# Designing an antibody Fv against an Aha1-like protein

The target is the Activator of Hsp90 ATPase homologue 1/2-like C-terminal domain-containing protein from Anaerolineae.

Target sequence: MEKIAVERSIWINASLEQAWGAVTEPEQLNRWYATDYHWDIPRLKTGRNVRFYNKHDDSDAQVARIEVVDPLREFTLRWKPHPQYPVVSLVTSFLLEAESAGTRVTIRESGYEAVADDERQQWLDATGGGYTMSMENLKAHLEEKPLPY

Starting Fv, with heavy (HC) and light (LC) chains each numbered sequentially: VH: DVQLQESGPSLVKPSQTLSLTCSVTGDSRARVFLSWIRKFPGNRLEYMGYVLYEDVAIYNPSLKSRISITRDTSKNQYYLDLNSVTTEDTATYYCANLRRGYWGQGTLVTVSA VL: DIVLTQSPATLSVTPGNSVSLSCRASQSIGRRLHWYQQKSHESPRLLIKFAKVLESGIPSRFSGSGSGTDFTLSINSVETEDFGMYFCQQFTFIFITFGGGTKLEIK

Backbone model:
């Protein structure tokens, strides 16, 4: 079965090093990424776990394993399946590429081939819309502007 | 200050399209996760759908074949169209931002011959 | 398709007494459940988020508990302003559903 993914990208007037920090450091991620959940990345290293947990109750956490740490290029995570959808294991990648005088940041998520056919498109649409908002926030964060979302 | 206001006809005939407008003022983030919810005469609430980003709408699967949620950016308005209505669609219709907790006042729509 | 079942459908109480309202999910939803109050002729008001977290401005006599499939909204010492409808709402994935509601009325 072909892998099914959603991806969004944005050009940012920031260096590769600045963008790398923004997508790998919890203190930065927690300023721009999600409002009700926080990132906990104790060690930025392949094979280590990452937690994405509810600010109001950290027993409500999602866990991912770091699959790739390629500095200034790629940070990739594999999420543990949600109990309600035990066959769905999503993989999220942050991909960085120098472009002109700045950085193109791409967020990609694969694994949607495991979602039921009659729900899959709405899952892809919802995730894609969320990533568009997140990428605009990342740009604002790195360009030191107020977050739009 | 964020305000949401529903408007549209109060009476629609069976088999026609119910069309409602939500006017939004205030913080630009009030437009994200803009949702339509309806309350039936028996006090049951039903989530109809939401707009995530300008052109992305997610619908309740039970309504997917006959619902459309769209917007007009120049007017800060969001539109609900529900096709092929029956008397079972009689309800009070709300627009809301469930993430931030803002609700319009609601508008009663009666579907009757 | 996650179904939320609220019970009882109607609960009669004398002001000053305490009550508990039940919401049960057809599958585990963790703590991704909100509670709303809707008084006559008003829009719904968020009371409790993430099953347990009291929304700002809501009186401390309201509390929430539960996780997984069984959730409870508790009102300690019911006041006359508390009568009306109460709904639970789940938001586990991209789809949202509401429970059928519980009507809290004066005994």
């Amino acid at each position: 079965m072909e892998k099914i993914a959603v991806e969004r990208s944005i050009w940012i007037n920031a260096s590769l090093e600045q963008a790398w920090g923004a997508v790998t450091e919890p203190e930065q991620l927690n300023r721009w990424y999600a409002t009700d959940y926080h990132w906990d990345i104790p060690r930025l290293k392949t094979g280590r776990n990452v937690r994405f947990y509810n600010k109001h109750d950290d027993s409500d956490a999602q866990v991912a394993r770091i699959e790739v740490v390629d500095p200034l290029r790629e940070f990739t995570l594999r999420w543990k399946p949600h109990p309600q959808y035990p066959v769905v294991s999503l993989v999220t990648s942050f991909l960085l590429e120098a472009e002109s005088a700045g950085t193109r940041v791409t967020i990609r998520e694969s694994g949607y081939e495991a979602v039921a056919d009659d729900e899959r498109q709405q899952w892809l649409d919802a995730t894609g819309g969320g990533y568009t908002m997140s990428m605009e926030n990342l740009k604002a964060h790195l360009e030191e502007k107020p977050l739009p979302y | 200050d964020v305000q949401l206001q529903e408007s549209g006809p109060s009476l629609v005939k069976p088999s026609q399209t119910l069309s409602l407008t939500c006017s939004v003022t205030g913080d630009s983030r009030a437009r994200v996760f803009l949702s339509w919810i309806r309350k039936f005469p028996g006090n049951r609430l039903e989530y109809m759908g939401y707009v995530l980003y300008e052109d992305v709408a997610i619908y309740n699967p039970s309504l997917k074949s006959r619902i459309s949620i769209t917007r007009d950016t120049s007017k800060n308005q969001y539109y609900l169209d529900l096709n092929s209505v029956t008397t079972e669609d009689t309800a009070t219709y709300y627009c809301a931002n469930l993430r931030r907790g803002y609700w319009g006042q609601g508008t009663l729509v009666t579907v009757s011959a | 398709d996650i179904v939320l079942t609220q019970s009882p459908a109607t609960l009669s109480v004398t002001p000053g007494n305490s009550v508990s309202l039940s919401c049960r999910a057809s599958q585990s939803i963790g703590r991704r459940l909100h509670w709303y109050q809707q008084k006559s002729h008003e829009s719904p008001r968020l009371l409790i988020k993430f099953a347990k977290v009291l929304e700002s401005g809501i009186p401390s006599r309201f509390s929430g508990s539960g996780s997984g499939t069984d959730f409870t909204l508790s009102i300690n010492s019911v006041e006359t302003e508390d009568f009306g409808m109460y709904f639970c709402q789940q938001f586990t994935f991209i789809f949202i559903t509401f429970g059928g509601g519980t009507k809290l009325e004066i005994k």

All structures here are computed models, and every effect on binding is predicted from them rather than measured.

## The CDR-L1 edge and the CDR-H2 face

Round 1 puts isoleucine in place of HC Ser28 and histidine in place of LC Arg31. The serine has no stable partner, while the arginine forms a salt bridge with target Asp57 and a hydrogen bond to Ser59. Predicted binding is essentially unchanged, and the starting design remains the current lead. The isoleucine stays unengaged, and the histidine keeps the hydrogen bond and rests against target Asp60. LC Lys52 takes over the salt bridge, which may offset the loss.

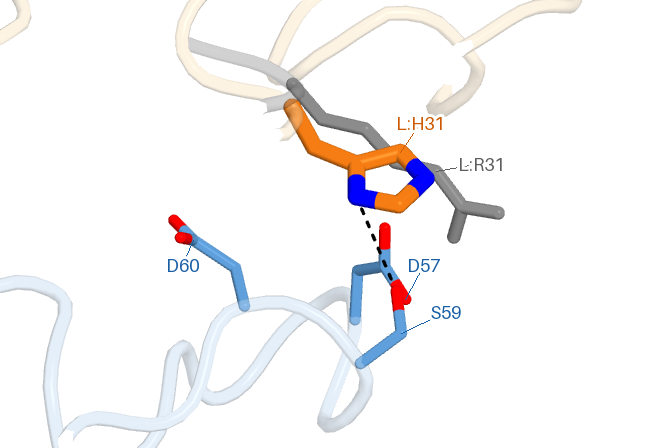
Histidine (orange) in place of LC Arg31 (gray), with target Asp57, Ser59 and Asp60 in blue. Only one of the repeated predictions is pictured each time, with dashes for its possible hydrogen bonds; some don't hold up in repeat predictions, and the text doesn't count them.

Round 2 introduces proline in place of HC Tyr53 and glycine in place of LC Phe93. The tyrosine lies against target Thr132, Met133 and Tyr149, the phenylalanine against target His82, Gln84, Tyr85 and Trp123. The pair is predicted to strengthen binding greatly and becomes the current lead. The proline retains only target Met133, and the glycine just grazes target Trp123. Lost contacts do not explain the gain, though shedding bulk may let the loops seat more comfortably.

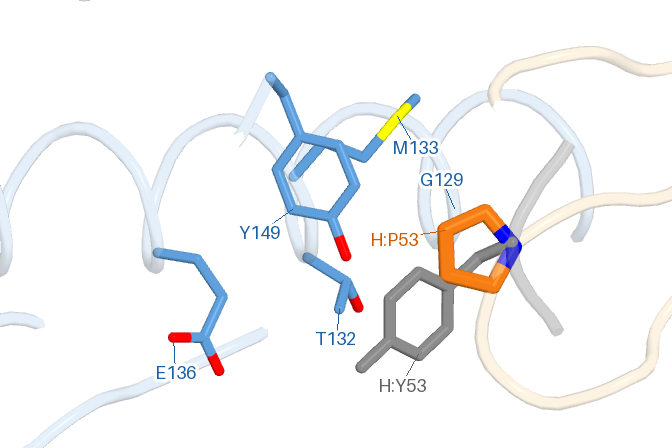
Proline in place of HC Tyr53, near target Gly129, Thr132, Met133 and Tyr149.

Round 3 tries threonine in place of HC Ile58 and serine in place of LC Gly30. The isoleucine covers target Gln122, Asp125 and Ala126, and the glycine skims target Asp60. This variant underperforms in silico and is dropped. Although the serine hydrogen-bonds to target Asp57, the threonine scarcely reaches target Gln122. A new polar contact probably cannot repay lost packing along the helix.

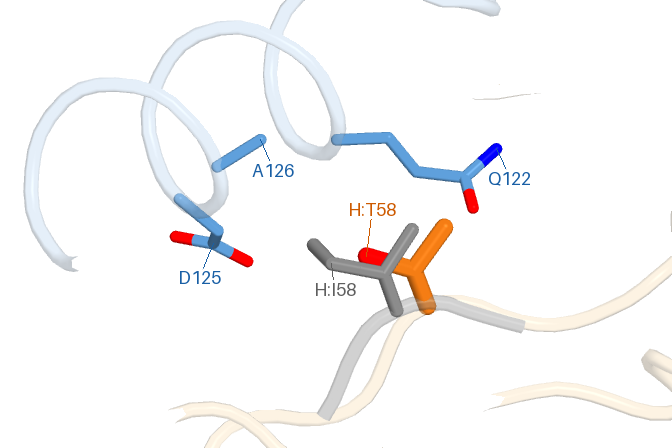
Threonine in place of HC Ile58, beside target Gln122, Asp125 and Ala126.

Round 4 combines histidine in place of HC Tyr50, arginine in place of HC Pro53, serine in place of HC Ala57 and threonine in place of LC Ser28. The proline sits on target Met133, while the other three brush target Ala126, Gln122 and Pro83, respectively. The calculation strongly disfavors the set, and the current lead stands. No reliable pose emerges, so the cause cannot be read from contacts.

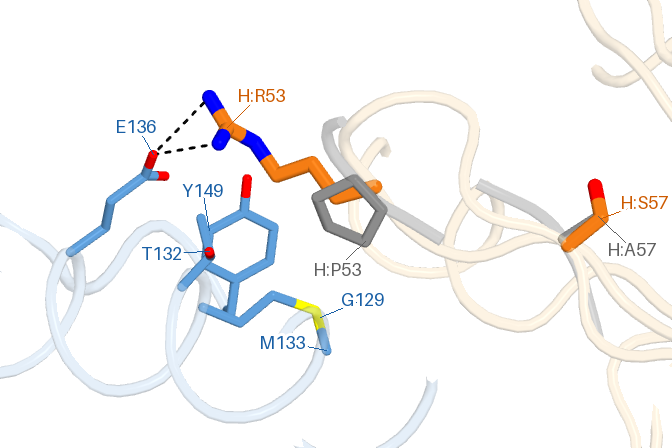
Arginine in place of HC Pro53 and serine in place of HC Ala57, with target Thr132, Met133, Glu136 and Tyr149.

Round 5 puts glutamate in place of HC Phe33 and tyrosine in place of HC Pro53. Both outgoing residues touch target Met133. The result is expected to be a weaker binder and is set aside. The tyrosine recovers its original contacts, but the glutamate finds no lasting partner. A carboxylate likely suits the nonpolar methionine poorly, although the loss of proline may also contribute.

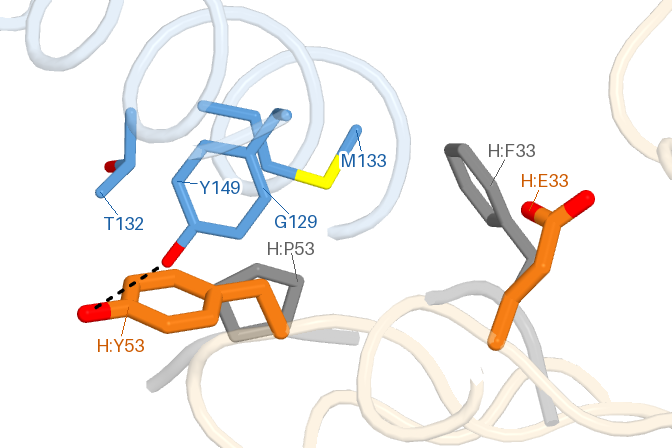
Tyrosine in place of HC Pro53 and glutamate in place of HC Phe33, near target Thr132, Met133 and Tyr149.

## Polar contacts around target Asp57, Tyr37 and Arg8

Round 6 brings threonine in place of HC Val56 and lysine in place of each of HC Arg99, LC Arg31 and LC Arg32. The valine rests on target Asp125, and HC Arg99 has no regular partner. LC Arg31 pairs with target Asp57, while LC Arg32 lightly touches target Tyr37, Gln62, His82 and Gln84. Together the edits are predicted to boost binding, and all four enter the current lead.

LC Lys31 keeps the salt bridge and also engages target Ser59 and Asp60. LC Lys32 hydrogen-bonds to target Tyr37, and LC Lys52 gains a salt bridge to target Asp57. Since the new HC residues make little or no contact, a better fit of lysine around this acidic patch is a plausible cause, though no edit is tested alone.

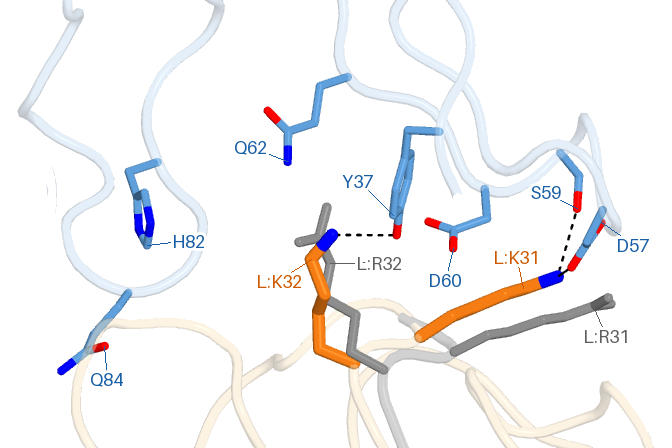
Lysines in place of LC Arg31 and LC Arg32, with target Tyr37, Asp57, Ser59 and Asp60.

Round 7 tests glycine in place of HC Phe33, tyrosine in place of HC Leu52, phenylalanine in place of HC Tyr59 and glutamate in place of LC Phe50. In that order, the old residues contact target Met133; Asp125 and Ala126; Gln122; and Asp36, Tyr37 and Asn54. The combination is predicted to weaken binding sharply and is discarded. The glutamate hydrogen-bonds to target Tyr37 and Asn54, and the new tyrosine to the backbone of target Ala126. However, the glycine abandons target Met133, and HC Glu54 loses its bonds to target Arg8 and Thr132. These losses apparently outweigh the gains.

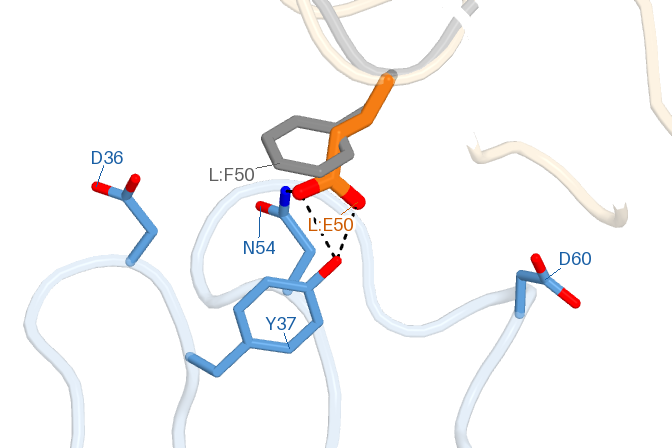
Glutamate in place of LC Phe50, among target Asp36, Tyr37, Asn54 and Asp60.

Round 8 has aspartate in place of HC Glu54 and arginine in place of LC Lys31. The glutamate forms a salt bridge with target Arg8 and a hydrogen bond to Thr132, and the lysine engages target Asp57, Ser59 and Asp60. The pair is disfavored by the calculation and left behind. The aspartate touches target Thr132 but makes neither bond, and the arginine holds only target Asp57. Both charges are conserved, so reach and shape probably matter here.

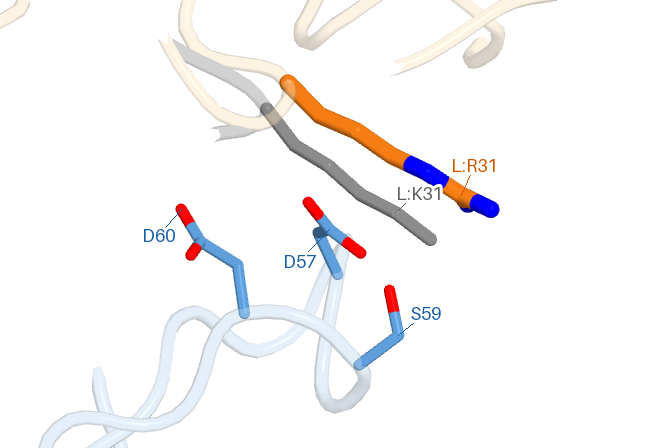
Arginine in place of LC Lys31, beside target Asp57, Ser59 and Asp60.

## CDR-L3 and the HC loops along the target helix

Round 9 puts serine in place of LC Thr92, which meets target Pro83, and leucine in place of LC Ile94, which nestles among target Gln122, Trp123 and Ala126. These edits are predicted to diminish binding and are not kept. The serine only brushes target His82 and Gln84, the leucine misses target Ala126, and LC Phe95 loses target Glu119. The original β-branched side chains may help position this loop.

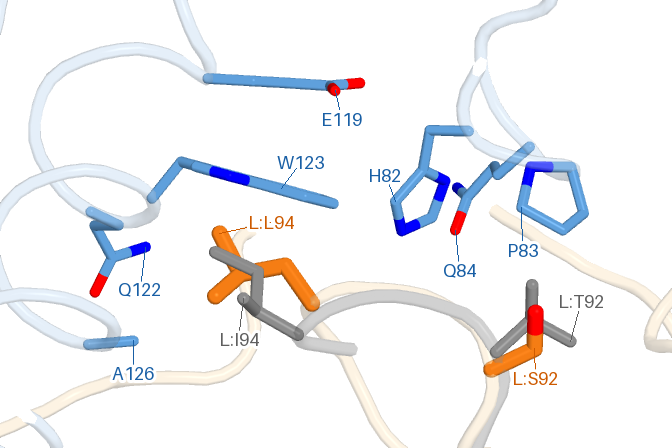
Leucine in place of LC Ile94 and serine in place of LC Thr92, with target Pro83, Gln122, Trp123 and Ala126.

Round 10 uses leucine in place of HC Phe33, glutamine in place of both HC Glu54 and HC Thr56, and valine in place of LC Ile94. The old residues respectively touch target Met133; Arg8 and Thr132; Asp125, faintly; and Gln122, Trp123 and Ala126. The variant underperforms the current lead by a wide margin in silico. The leucine still reaches target Met133, but neutral HC Gln54 cannot form the salt bridge, and the shorter valine loses target Ala126. Both losses plausibly contribute.

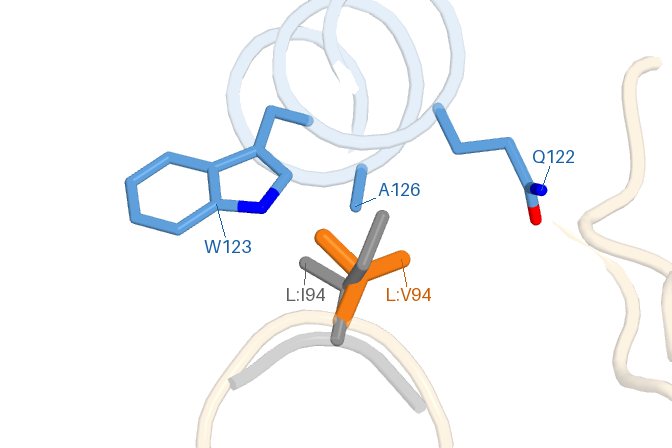
Valine in place of LC Ile94, near target Gln122, Trp123 and Ala126.

Round 11 introduces alanine in place of HC Pro53, glutamate in place of HC Thr56, lysine in place of HC Ile58 and isoleucine in place of LC Gly93. The proline lies on target Gly129 and Met133, and HC Ile58 spans target Gln122, Asp125 and Ala126. The threonine grazes target Asp125, and the glycine target His82, Gln84 and Trp123. A much weaker binder is expected, so nothing carries forward. The pose shifts, with new salt bridges from the glutamate to target Arg8 and from the lysine to target Asp125. Meanwhile HC Glu54 loses its own bridge and HC Leu52 its helix contacts, suggesting that the new pairs displace a better arrangement.

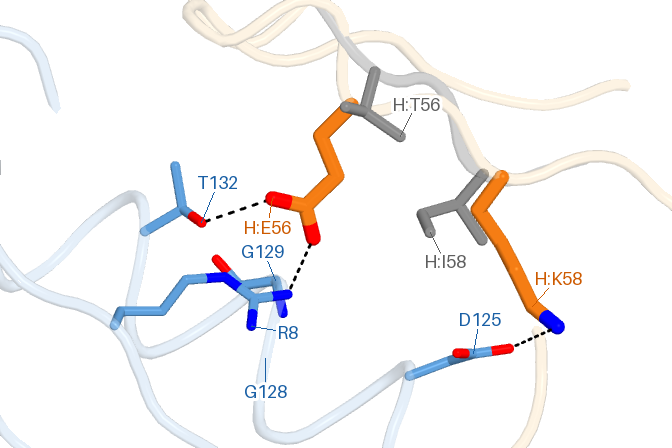
Lysine in place of HC Ile58 and glutamate in place of HC Thr56, with the old binder overlaid on the new pose near target Arg8, Asp125 and Thr132.

Round 12 sets asparagine in place of both LC Thr92 and LC Phe95, lysine in place of LC Gly93 and valine in place of LC Ile94. Beforehand, this stretch chiefly contacts target Pro83, Glu119, Gln122, Trp123 and Ala126. It is predicted to weaken binding greatly in its edited form and is rejected. LC Asn92 hydrogen-bonds to target Gln84, and the lysine pairs with target Glu119. Yet the valine misses target Trp123, and LC Asn95 hardly reaches target Gln122. Polar contacts again seem a poor exchange for nonpolar packing.

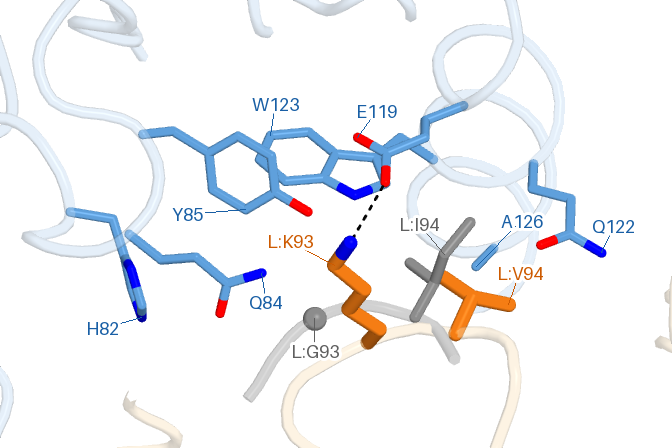
Valine in place of LC Ile94 and lysine in place of LC Gly93, with target Glu119, Gln122, Trp123 and Ala126.

Round 13 tries lysine in place of HC Arg29, histidine in place of HC Ile58, leucine in place of HC Tyr59 and arginine in place of LC Thr92. HC Arg29 skims target Leu147 and Tyr149, and the isoleucine covers the helix. The tyrosine's backbone bonds to target Gln122, and the threonine meets target Pro83. The calculation heavily favors the current lead over this variant. The lysine settles on target Pro148 and Tyr149, and the new arginine bonds to target His82. However, the histidine only grazes target Gln122 and the backbone bond disappears, so a loosened hold on the helix is the likely cost.

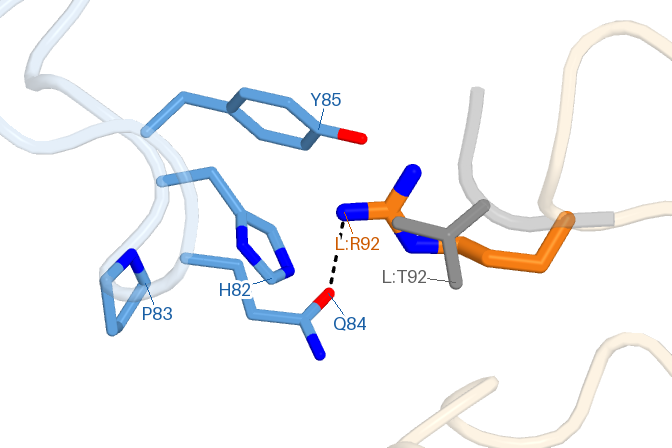
Arginine in place of LC Thr92, beside target His82, Pro83, Gln84 and Tyr85.

Round 14 puts alanine in place of HC Val32, isoleucine in place of HC Phe33, leucine in place of LC Val53 and threonine in place of LC Phe95. The old residues respectively contact target Met133 and Tyr149; Met133; His56; and Glu119 and Gln122. The set is predicted to diminish binding and is dropped. The isoleucine and leucine keep their partners, but the alanine disengages and the threonine merely brushes target Gln122. Those smaller side chains probably leave gaps.

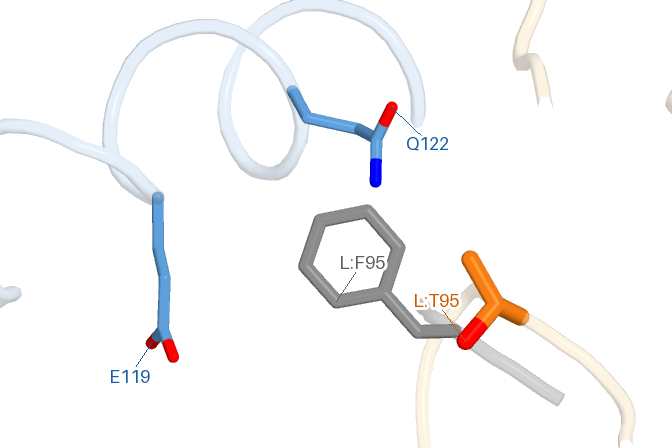
Threonine in place of LC Phe95, near target Glu119 and Gln122.

## The whole interface

The best design comes from round 6 and is expected to be a much stronger binder than the start. It carries HC Pro53, Thr56 and Lys99 together with LC Lys31, Lys32 and Gly93.

Final sequence: VH: DVQLQESGPSLVKPSQTLSLTCSVTGDSRARVFLSWIRKFPGNRLEYMGYVLPEDTAIYNPSLKSRISITRDTSKNQYYLDLNSVTTEDTATYYCANLKRGYWGQGTLVTVSA VL: DIVLTQSPATLSVTPGNSVSLSCRASQSIGKKLHWYQQKSHESPRLLIKFAKVLESGIPSRFSGSGSGTDFTLSINSVETEDFGMYFCQQFTGIFITFGGGTKLEIK

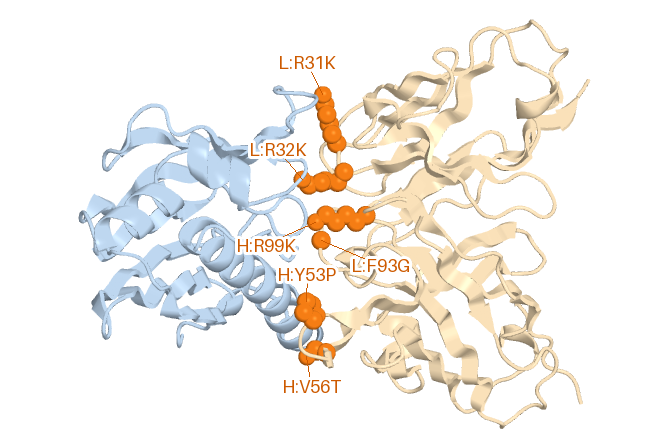
The final complex, with the target pale blue, the binder pale orange and side chains that differ from the start as orange spheres.

The predictions favor closely fitted nonpolar side chains along the target's helical face from Glu119 to Met133. HC Ile58, HC Leu52, LC Ile94 and LC Phe95 cover one end, helped by the backbone bond from HC Tyr59, while HC Val32, Phe33 and Pro53 gather around target Met133. At HC 53 and LC 93, proline and glycine are jointly preferred to the original aromatics.

Among charged residues, the calculation favors glutamate at HC 54, long enough to reach target Arg8, and lysines at LC 31 and 32 facing target Asp57 and Tyr37, supported by LC Lys52 and Phe50. It disfavors designs that shorten or neutralize that glutamate, trim the main packing residues, or trade their packing for new hydrogen bonds and salt bridges. Because edits always come in groups, each single-position preference remains an inference.